Side-chain swaps in a nanobody against a VOC family protein

Our target is a VOC family protein from Hyphomicrobiales: MQLWQNSKEYPLTSTDLKFRGGRNIAMKLPPHQYEATITFYRDTLGLDVKQTSDNSHAVDYGPIRLWLDRCVKASHAELWLDIGTNDTKAAAQHLAQKDVVRCDAIEELPANFDGYWIASPAGVVHIVSGYEDSGAV

Our starting binder is this nanobody, numbered sequentially rather than by an antibody scheme: QVKLQESGGGLVQPGGSLRLSCASSVPIFSFDIVGWYRQAPGKQRELVAGIRPFGRRDYADSVKGRFTISRDDAKNTVFLQMNSLTTEDTAVYYCNAKNFEGKDTYDYWGQGTQVTVSS

Folding the sequences together gives this model.
């Protein structure tokens, strides 16, 4: 069992795969809940809320950027999270080996975007995308 | 200083295509939104397309299906692919980036690039 471990140490791969949590959360809201949710964060809680498009607002949620997105096809509210990685290709292989579910059809990403959608075991949607290796975060 | 520099504008015939580029002096992922606005003569500046750090894109109804926003984080560049252009698309196109800090919105603008669609 241990004899081949003593002969010669094989070099590790040149890059250790890493993940980190991102700071963006998207709340995907059915149309009938969208305006009331904006009112709740902006007026009831008094948080800073800015309209960013016809169908989206950004909430200053401390260290988190909370996006409120109108989703005409949504039947209930969901929170979508983000995960950064130092190697999106290696991460995809790692996640596939662990039987993590891809859900890339859930929202179209830009052509050549370096990222993809996954679902956690509880069905929570996450985007996986790259980050700078030398960043302070 | 954040600096945004547009390129790729010009004269094109109806039905033609152009690709606009916006180079940023800082990483694109550091902004809350990056996108494109346009202003035609006598009109207010309007959002054309926006992209968030992690992929959600928003388009004006008038360009949906014809224009595509994308980004290349390694090159600190945002692109606008404009297909099936009409004379109604003639405008100055501005790159815009936004950061939100508490009550403040910090907007950064390029100088603009002219797109003219005429036969």
């Amino acid at each position: 069992m241990q004899l081949w471990q003593n002969s010669k140490e094989y070099p590790l791969t040149s890059t250790d795969l890493k993940f980190r949590g991102g700071r963006n959360i998207a709340m995907k809201l059915p149309p009938h809940q969208y305006e009331a949710t904006i009112t709740f964060y902006r007026d009831t809680l008094g948080l800073d809320v800015k309209q960013t498009s016809d169908n989206s607002h950004a909430v200053d949620y401390g260290p988190i950027r909370l996006w409120l997105d109108r989703c005409v096809k949504a039947s209930h509210a969901e929170l979508w999270l983000d995960i950064g990685t130092n190697d999106t290709k290696a991460a995809a292989q790692h996640l596939a080996q662990k039987d993590v579910v891809r859900c890339d059809a859930i929202e179209e990403l830009p052509a050549n975007f370096d990222g993809y959608w996954i679902a956690s075991p509880a069905g929570v949607v996450h985007i996986v995308s790259g980050y700078e290796d030398s960043g302070a975060v | 200083q954040v600096k945004l520099q547009e390129s790729g504008g010009g004269l094109v015939q109806p039905g033609g295509s152009l690709r606009l580029s916006c180079a940023s002096s800082v990483p694109i992922f550091s902004f809350d939104i990056v996108g494109w606005y346009r202003q035609a003569p006598g009109k207010q500046r309007e959002l054309v397309a926006g992209i968030r750090p992690f992929g959600r894109r928003d388009y004006a109804d008038s360009v949906k299906g014809r224009f595509t926003i994308s980004r290349d984080d390694a090159k600190n560049t945002v692109f606008l692919q404009m297909n099936s252009l009409t004379t109604e698309d003639t405008a100055v196109y501005y790159c815009n980036a936004k950061n939100f800090e508490g009550k403040d919105t910090y907007d950064y603008w390029g100088q603009g690039t002219q797109v003219t669609v005429s036969s």

Nothing here is measured in a lab; every structure and every outcome is a computed prediction.

Round 1. We begin with R56L/G102D. In the binder's CDR2, R56 forms salt bridges with target D69 and E107 but sits near the positive K28; in CDR3, the G102 backbone hydrogen-bonds to target D60. If these swaps are applied, binding is predicted to stay flat. The pose shifts, L56 only grazes the target, and D102 finds no steady partner, so the old contacts seem replaceable. The starting design remains our reference, the best so far.

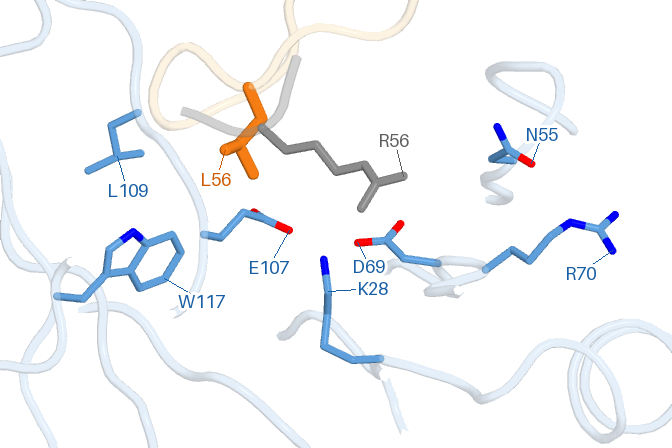
R56L near target K28, D69 and E107, with the old side chain gray, the new one orange and target residues blue. The close-ups each come from a single predicted structure, whose polar contacts are dashed; the description keeps to bonds found in a majority of the models.

Round 2. Next is P53L/D58N in CDR2, where P53 brushes target F113 and D58 rests against target S53. The predicted outcome is a loss of binding, so we keep neither swap. No reliable pose emerges, leaving no contacts to explain why.

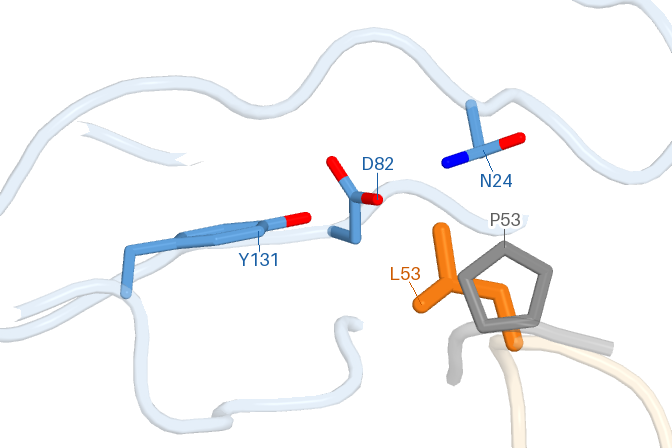
P53L beside target N24, D82 and Y131.

Round 3. F29Y adds a hydroxyl to a CDR1 ring that lies against target E132. The likely effect is that predicted binding gets stronger. Y29 keeps target E132 and adds Y131, while binder P53 settles against target N24 and W67. A more polar ring plausibly suits this partly charged surface. This design becomes the reference.

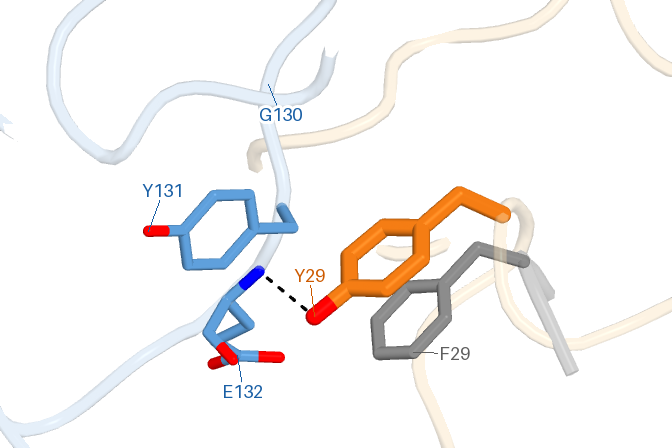
F29Y beside target G130, Y131 and E132.

Round 4. Now take Y29F/D32F in CDR1. Y29 touches target Y131 and E132, and D32 forms a salt bridge with target R65. If we apply both, predicted binding goes down sharply. Neither phenylalanine holds a steady contact. Undoing the previous gain and removing a charge pair may both contribute, and the reference stands.

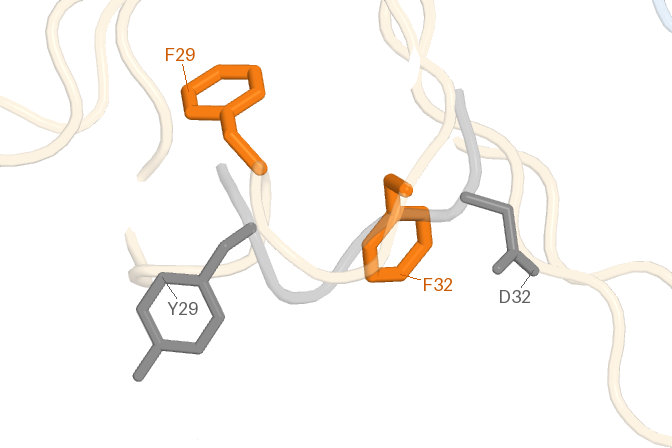
Y29F/D32F, with the old binder overlaid on the new pose and no target residue near enough to draw.

Round 5. Y29W/K103T changes the ring lying on target Y131 and E132, along with a CDR3 lysine that touches target D48 and bonds through its backbone to K50. The computed outcome is a loss of binding. T103 preserves both contacts, whereas W29 trades target Y131 for D133. That casts suspicion on the larger ring, though the pair cannot prove it. We keep Y29 and K103.

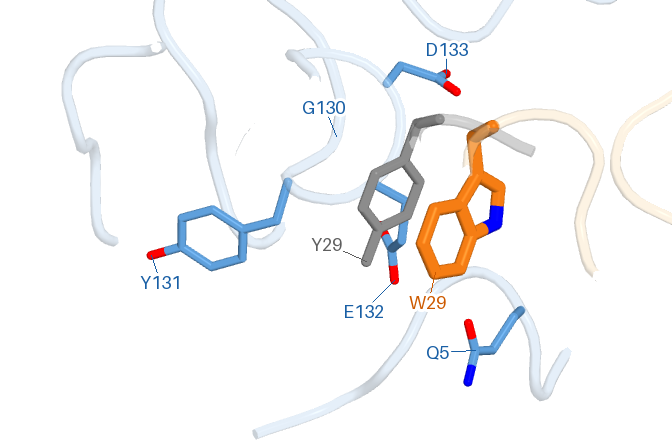
Y29W near target Y131, E132 and D133.

Round 6. D32R reverses the charge of the binder residue paired with target R65. The expected effect is that binding gets much weaker. There is no trustworthy pose to inspect, but repulsion from target R65 and nearby R23 is a reasonable guess. The reference is unchanged.

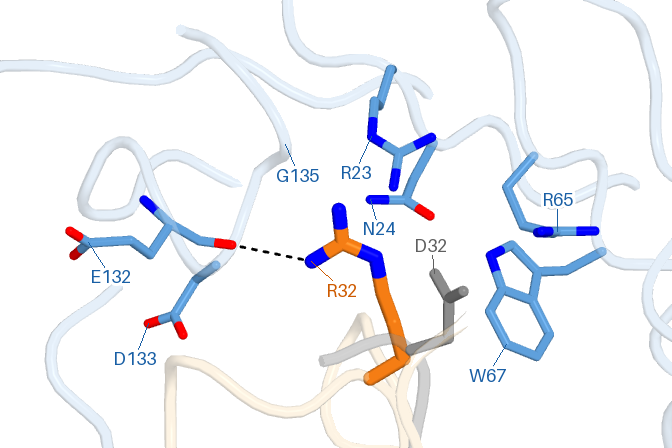
D32R with target residues including R23, R65 and W67.

Round 7. In CDR3 we have G102I/T105R. Both old residues meet target K50, G102 through a backbone hydrogen bond and T105 through packing. If this pair goes in, predicted binding falls steeply. I102 has no lasting contact, and R105 hardly reaches that lysine. A branched side chain may distort the loop, or the two positive charges may repel. Neither swap stays.

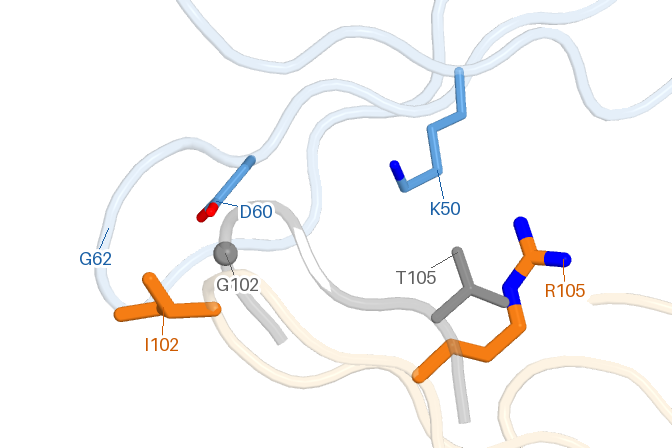
G102I/T105R near target K50, D60 and G62.

Round 8. R52N/G55A returns us to CDR2. R52 hydrogen-bonds to target S56, lies against W67 and pairs with D69; binder G55 skims target L109, P110 and F113. The predicted outcome is a gain in binding. N52 retains only the W67 contact, while A55 nestles against target P110 and F113. Binder F54 also reaches target W67, and binder R56 bonds to the target backbone at N55 and R70. Closer packing may outweigh the lost salt bridge, though we cannot separate the swaps. Both join the reference.

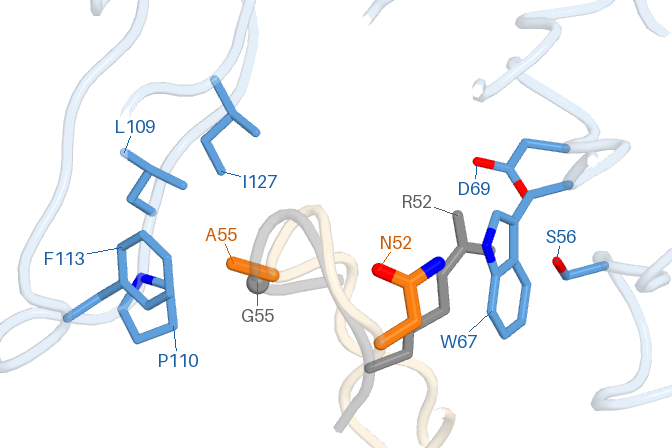
R52N/G55A with target S56, W67, D69, P110 and F113.

Round 9. Consider F100H/G102Y. F100 lies against target K50, T52, A58 and R65, with a backbone bond to R65, and the G102 backbone bonds to target K50. The likely effect is that modelled binding gets far weaker. H100 bonds to target R23 and R65 but leaves the rest of its patch, Y102 touches target G62, and binder K103 loses its hold on target D48 and K50. The loop appears to be unseated, and we drop both swaps.

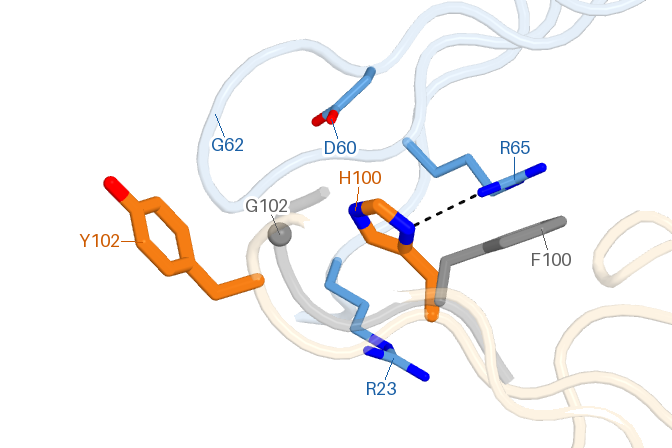
F100H/G102Y near target R23, D60, G62 and R65, with the old binder overlaid on the new pose.

Round 10. With D58T/G102N, we replace an aspartate that touches and hydrogen-bonds to target S53, and the glycine bonded to target K50. If these are applied, binding is expected to stay about level. T58 still touches S53 without the hydrogen bond, and the N102 backbone bonds to target D60 instead. As in round 1, a small polar residue seems acceptable at 102. The reference stays as it is.

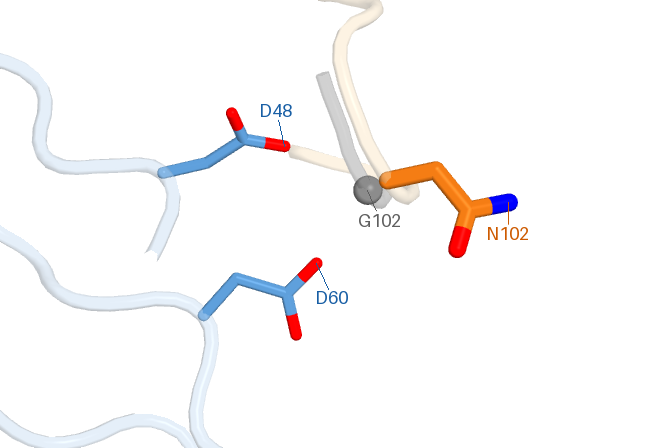
G102N beside target D48 and D60.

Round 11. Next comes P53L/R57T. P53 sits against target N24 and W67, while R57 pairs with target E108 and leans on P110. The modelled outcome is a loss of binding. L53 keeps N24 but loses W67, and T57 gives up the salt bridge and scarcely meets P110. Either loss could be responsible, and neither swap carries forward.

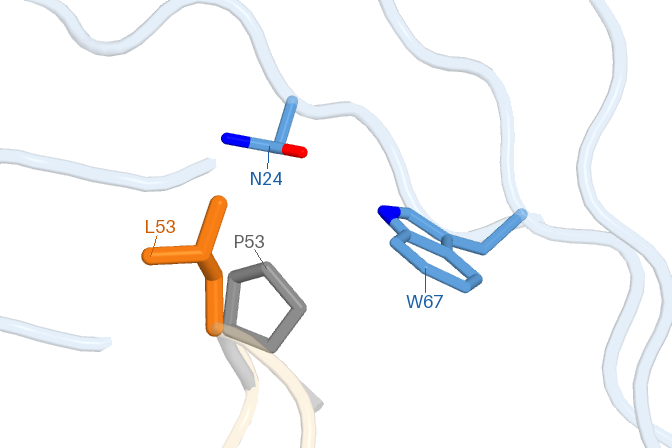
P53L beside target N24 and W67.

Round 12. V26Y/D32Y puts two tyrosines into CDR1. V26 has no stable target contact; D32 currently pairs with target R23 and touches W67. The expected effect is that binding gets stronger. Y26 still has no steady partner, but Y32 lies across target A58, R65 and W67. The pose shifts, and binder Y29 gains hydrogen bonds to target R23, N24 and R65. The contacts point to Y32 without isolating it. Phenylalanine here came with a large loss in round 4, so the hydroxyl or the surrounding residues, especially Y29, may matter. Both tyrosines enter the reference.

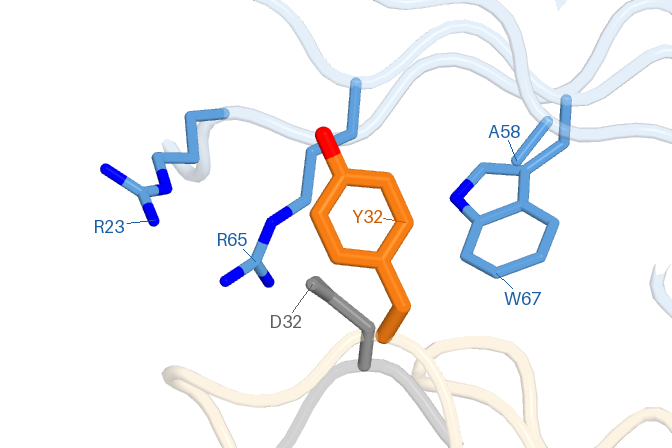
D32Y among target R23, A58, R65 and W67.

Round 13. P27D/Y32D replaces a CDR1 proline resting on target V137 and the tyrosine on target A58, R65 and W67. If we make both swaps, predicted binding drops a long way. D27 just brushes target E132. D32 forms salt bridges with target R23 and R65, yet binder Y29 loses its three recent hydrogen bonds. Charge pairing apparently cannot replace the arrangement around the two rings, though losing the proline may also hurt. The reference holds.

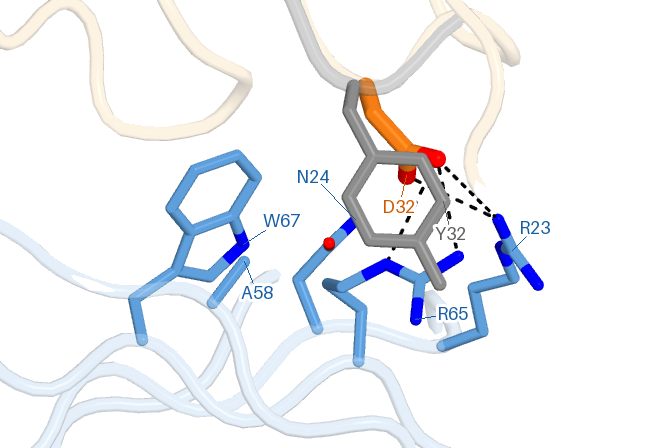
Y32D among target R23, N24, A58, R65 and W67.

Round 14. F100Q alone changes the CDR3 ring covering target K50, T52 and A58. The predicted outcome is a large loss of binding. Q100 makes only glancing contact with target R23 and R65, the pose moves, and binder Y29 loses the same hydrogen bonds. This suggests that the hydrophobic ring helps position the whole nanobody, so F100 stays.

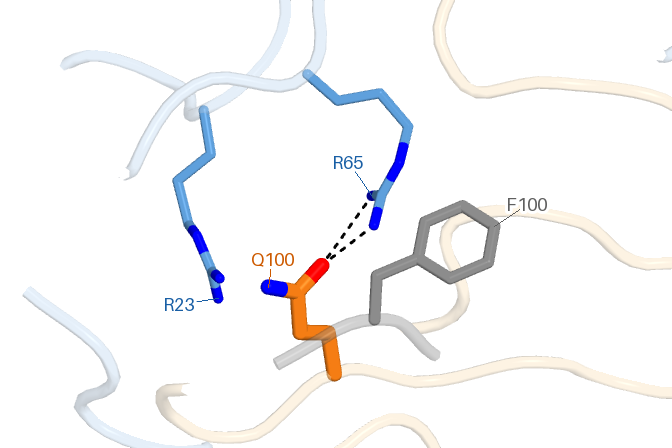
F100Q near target R23 and R65, with the old binder overlaid on the new pose.

Round 15. Now we have N52E/R56N. N52 touches target W67; R56, still near target K28, contacts D69, bonds to the R70 backbone and pairs with E107. The likely effect is that computed binding gets much weaker. Without a dependable pose we can only speculate, but adding an acid while removing a base may suit target D69 and E107 poorly. We keep the reference.

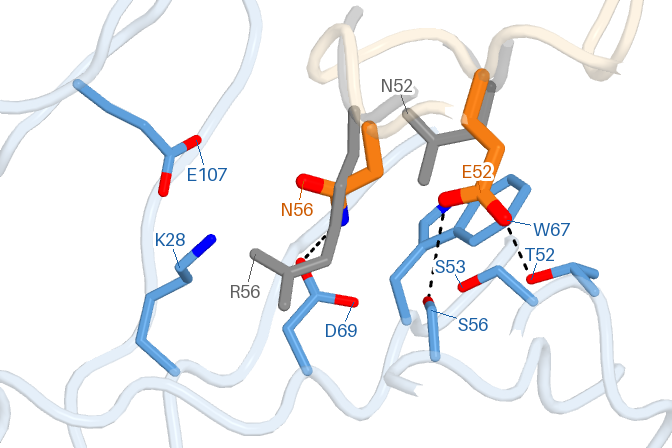
N52E/R56N with target residues including K28, W67, D69 and E107.

Round 16. F31Y/R57H spans two loops. F31 in CDR1 grazes target R65, and R57 in CDR2 bonds to the backbone of target E108 and rests on P110. If the pair is applied, predicted binding goes down sharply. Y31 hydrogen-bonds to target R23 and R65, and H57 keeps the old contacts while adding packing on target E108 and L109. However, the pose shifts and binder Y29 loses its bonds to target R23, N24 and R65, which may outweigh those local gains. Neither swap is kept.

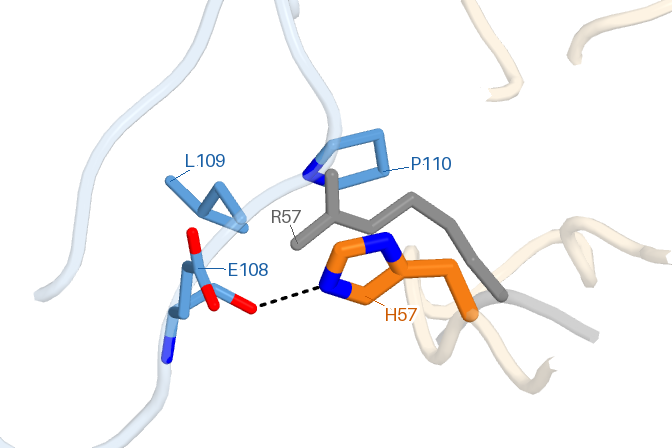
R57H beside target E108, L109 and P110.

The best design overall is therefore the one from round 12. It carries V26Y/F29Y/D32Y/R52N/G55A and is predicted to bind far better than the start.

Here is its sequence: QVKLQESGGGLVQPGGSLRLSCASSYPIYSFYIVGWYRQAPGKQRELVAGINPFARRDYADSVKGRFTISRDDAKNTVFLQMNSLTTEDTAVYYCNAKNFEGKDTYDYWGQGTQVTVSS

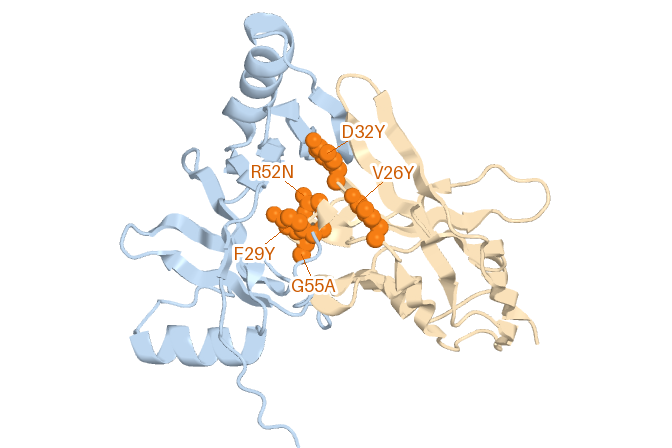
The final complex, with the target pale blue, the binder pale orange and the side chains that differ from the start as orange spheres.

So what does this target want? In CDR1, the predictions favor tyrosine at 29, hydrogen-bonding to target R23, N24, R65 and D82, together with tyrosine at 32 against target A58, R65 and W67. In CDR3 they favor phenylalanine at 100, covering target K50, T52 and A58, and glycine or a small polar residue at 102.

In CDR2 they favor compact N52, P53 and A55 around F54, whose ring sits among target residues including W67, W80, W117 and I127, although F54 itself is never varied. Arginines at binder 56 and 57 face the acidic stretch at target E107 and E108, with some apparent freedom at 56.

The predictions argue against arginine at 32 and glutamine at 100. Less directly, because the evidence comes from paired swaps, they disfavor tryptophan at 29, leucine at 53, bulk at 102 and a more acidic pair at 52 and 56. They also warn against extra local contacts that come at the cost of the hydrogen bonds made by binder Y29.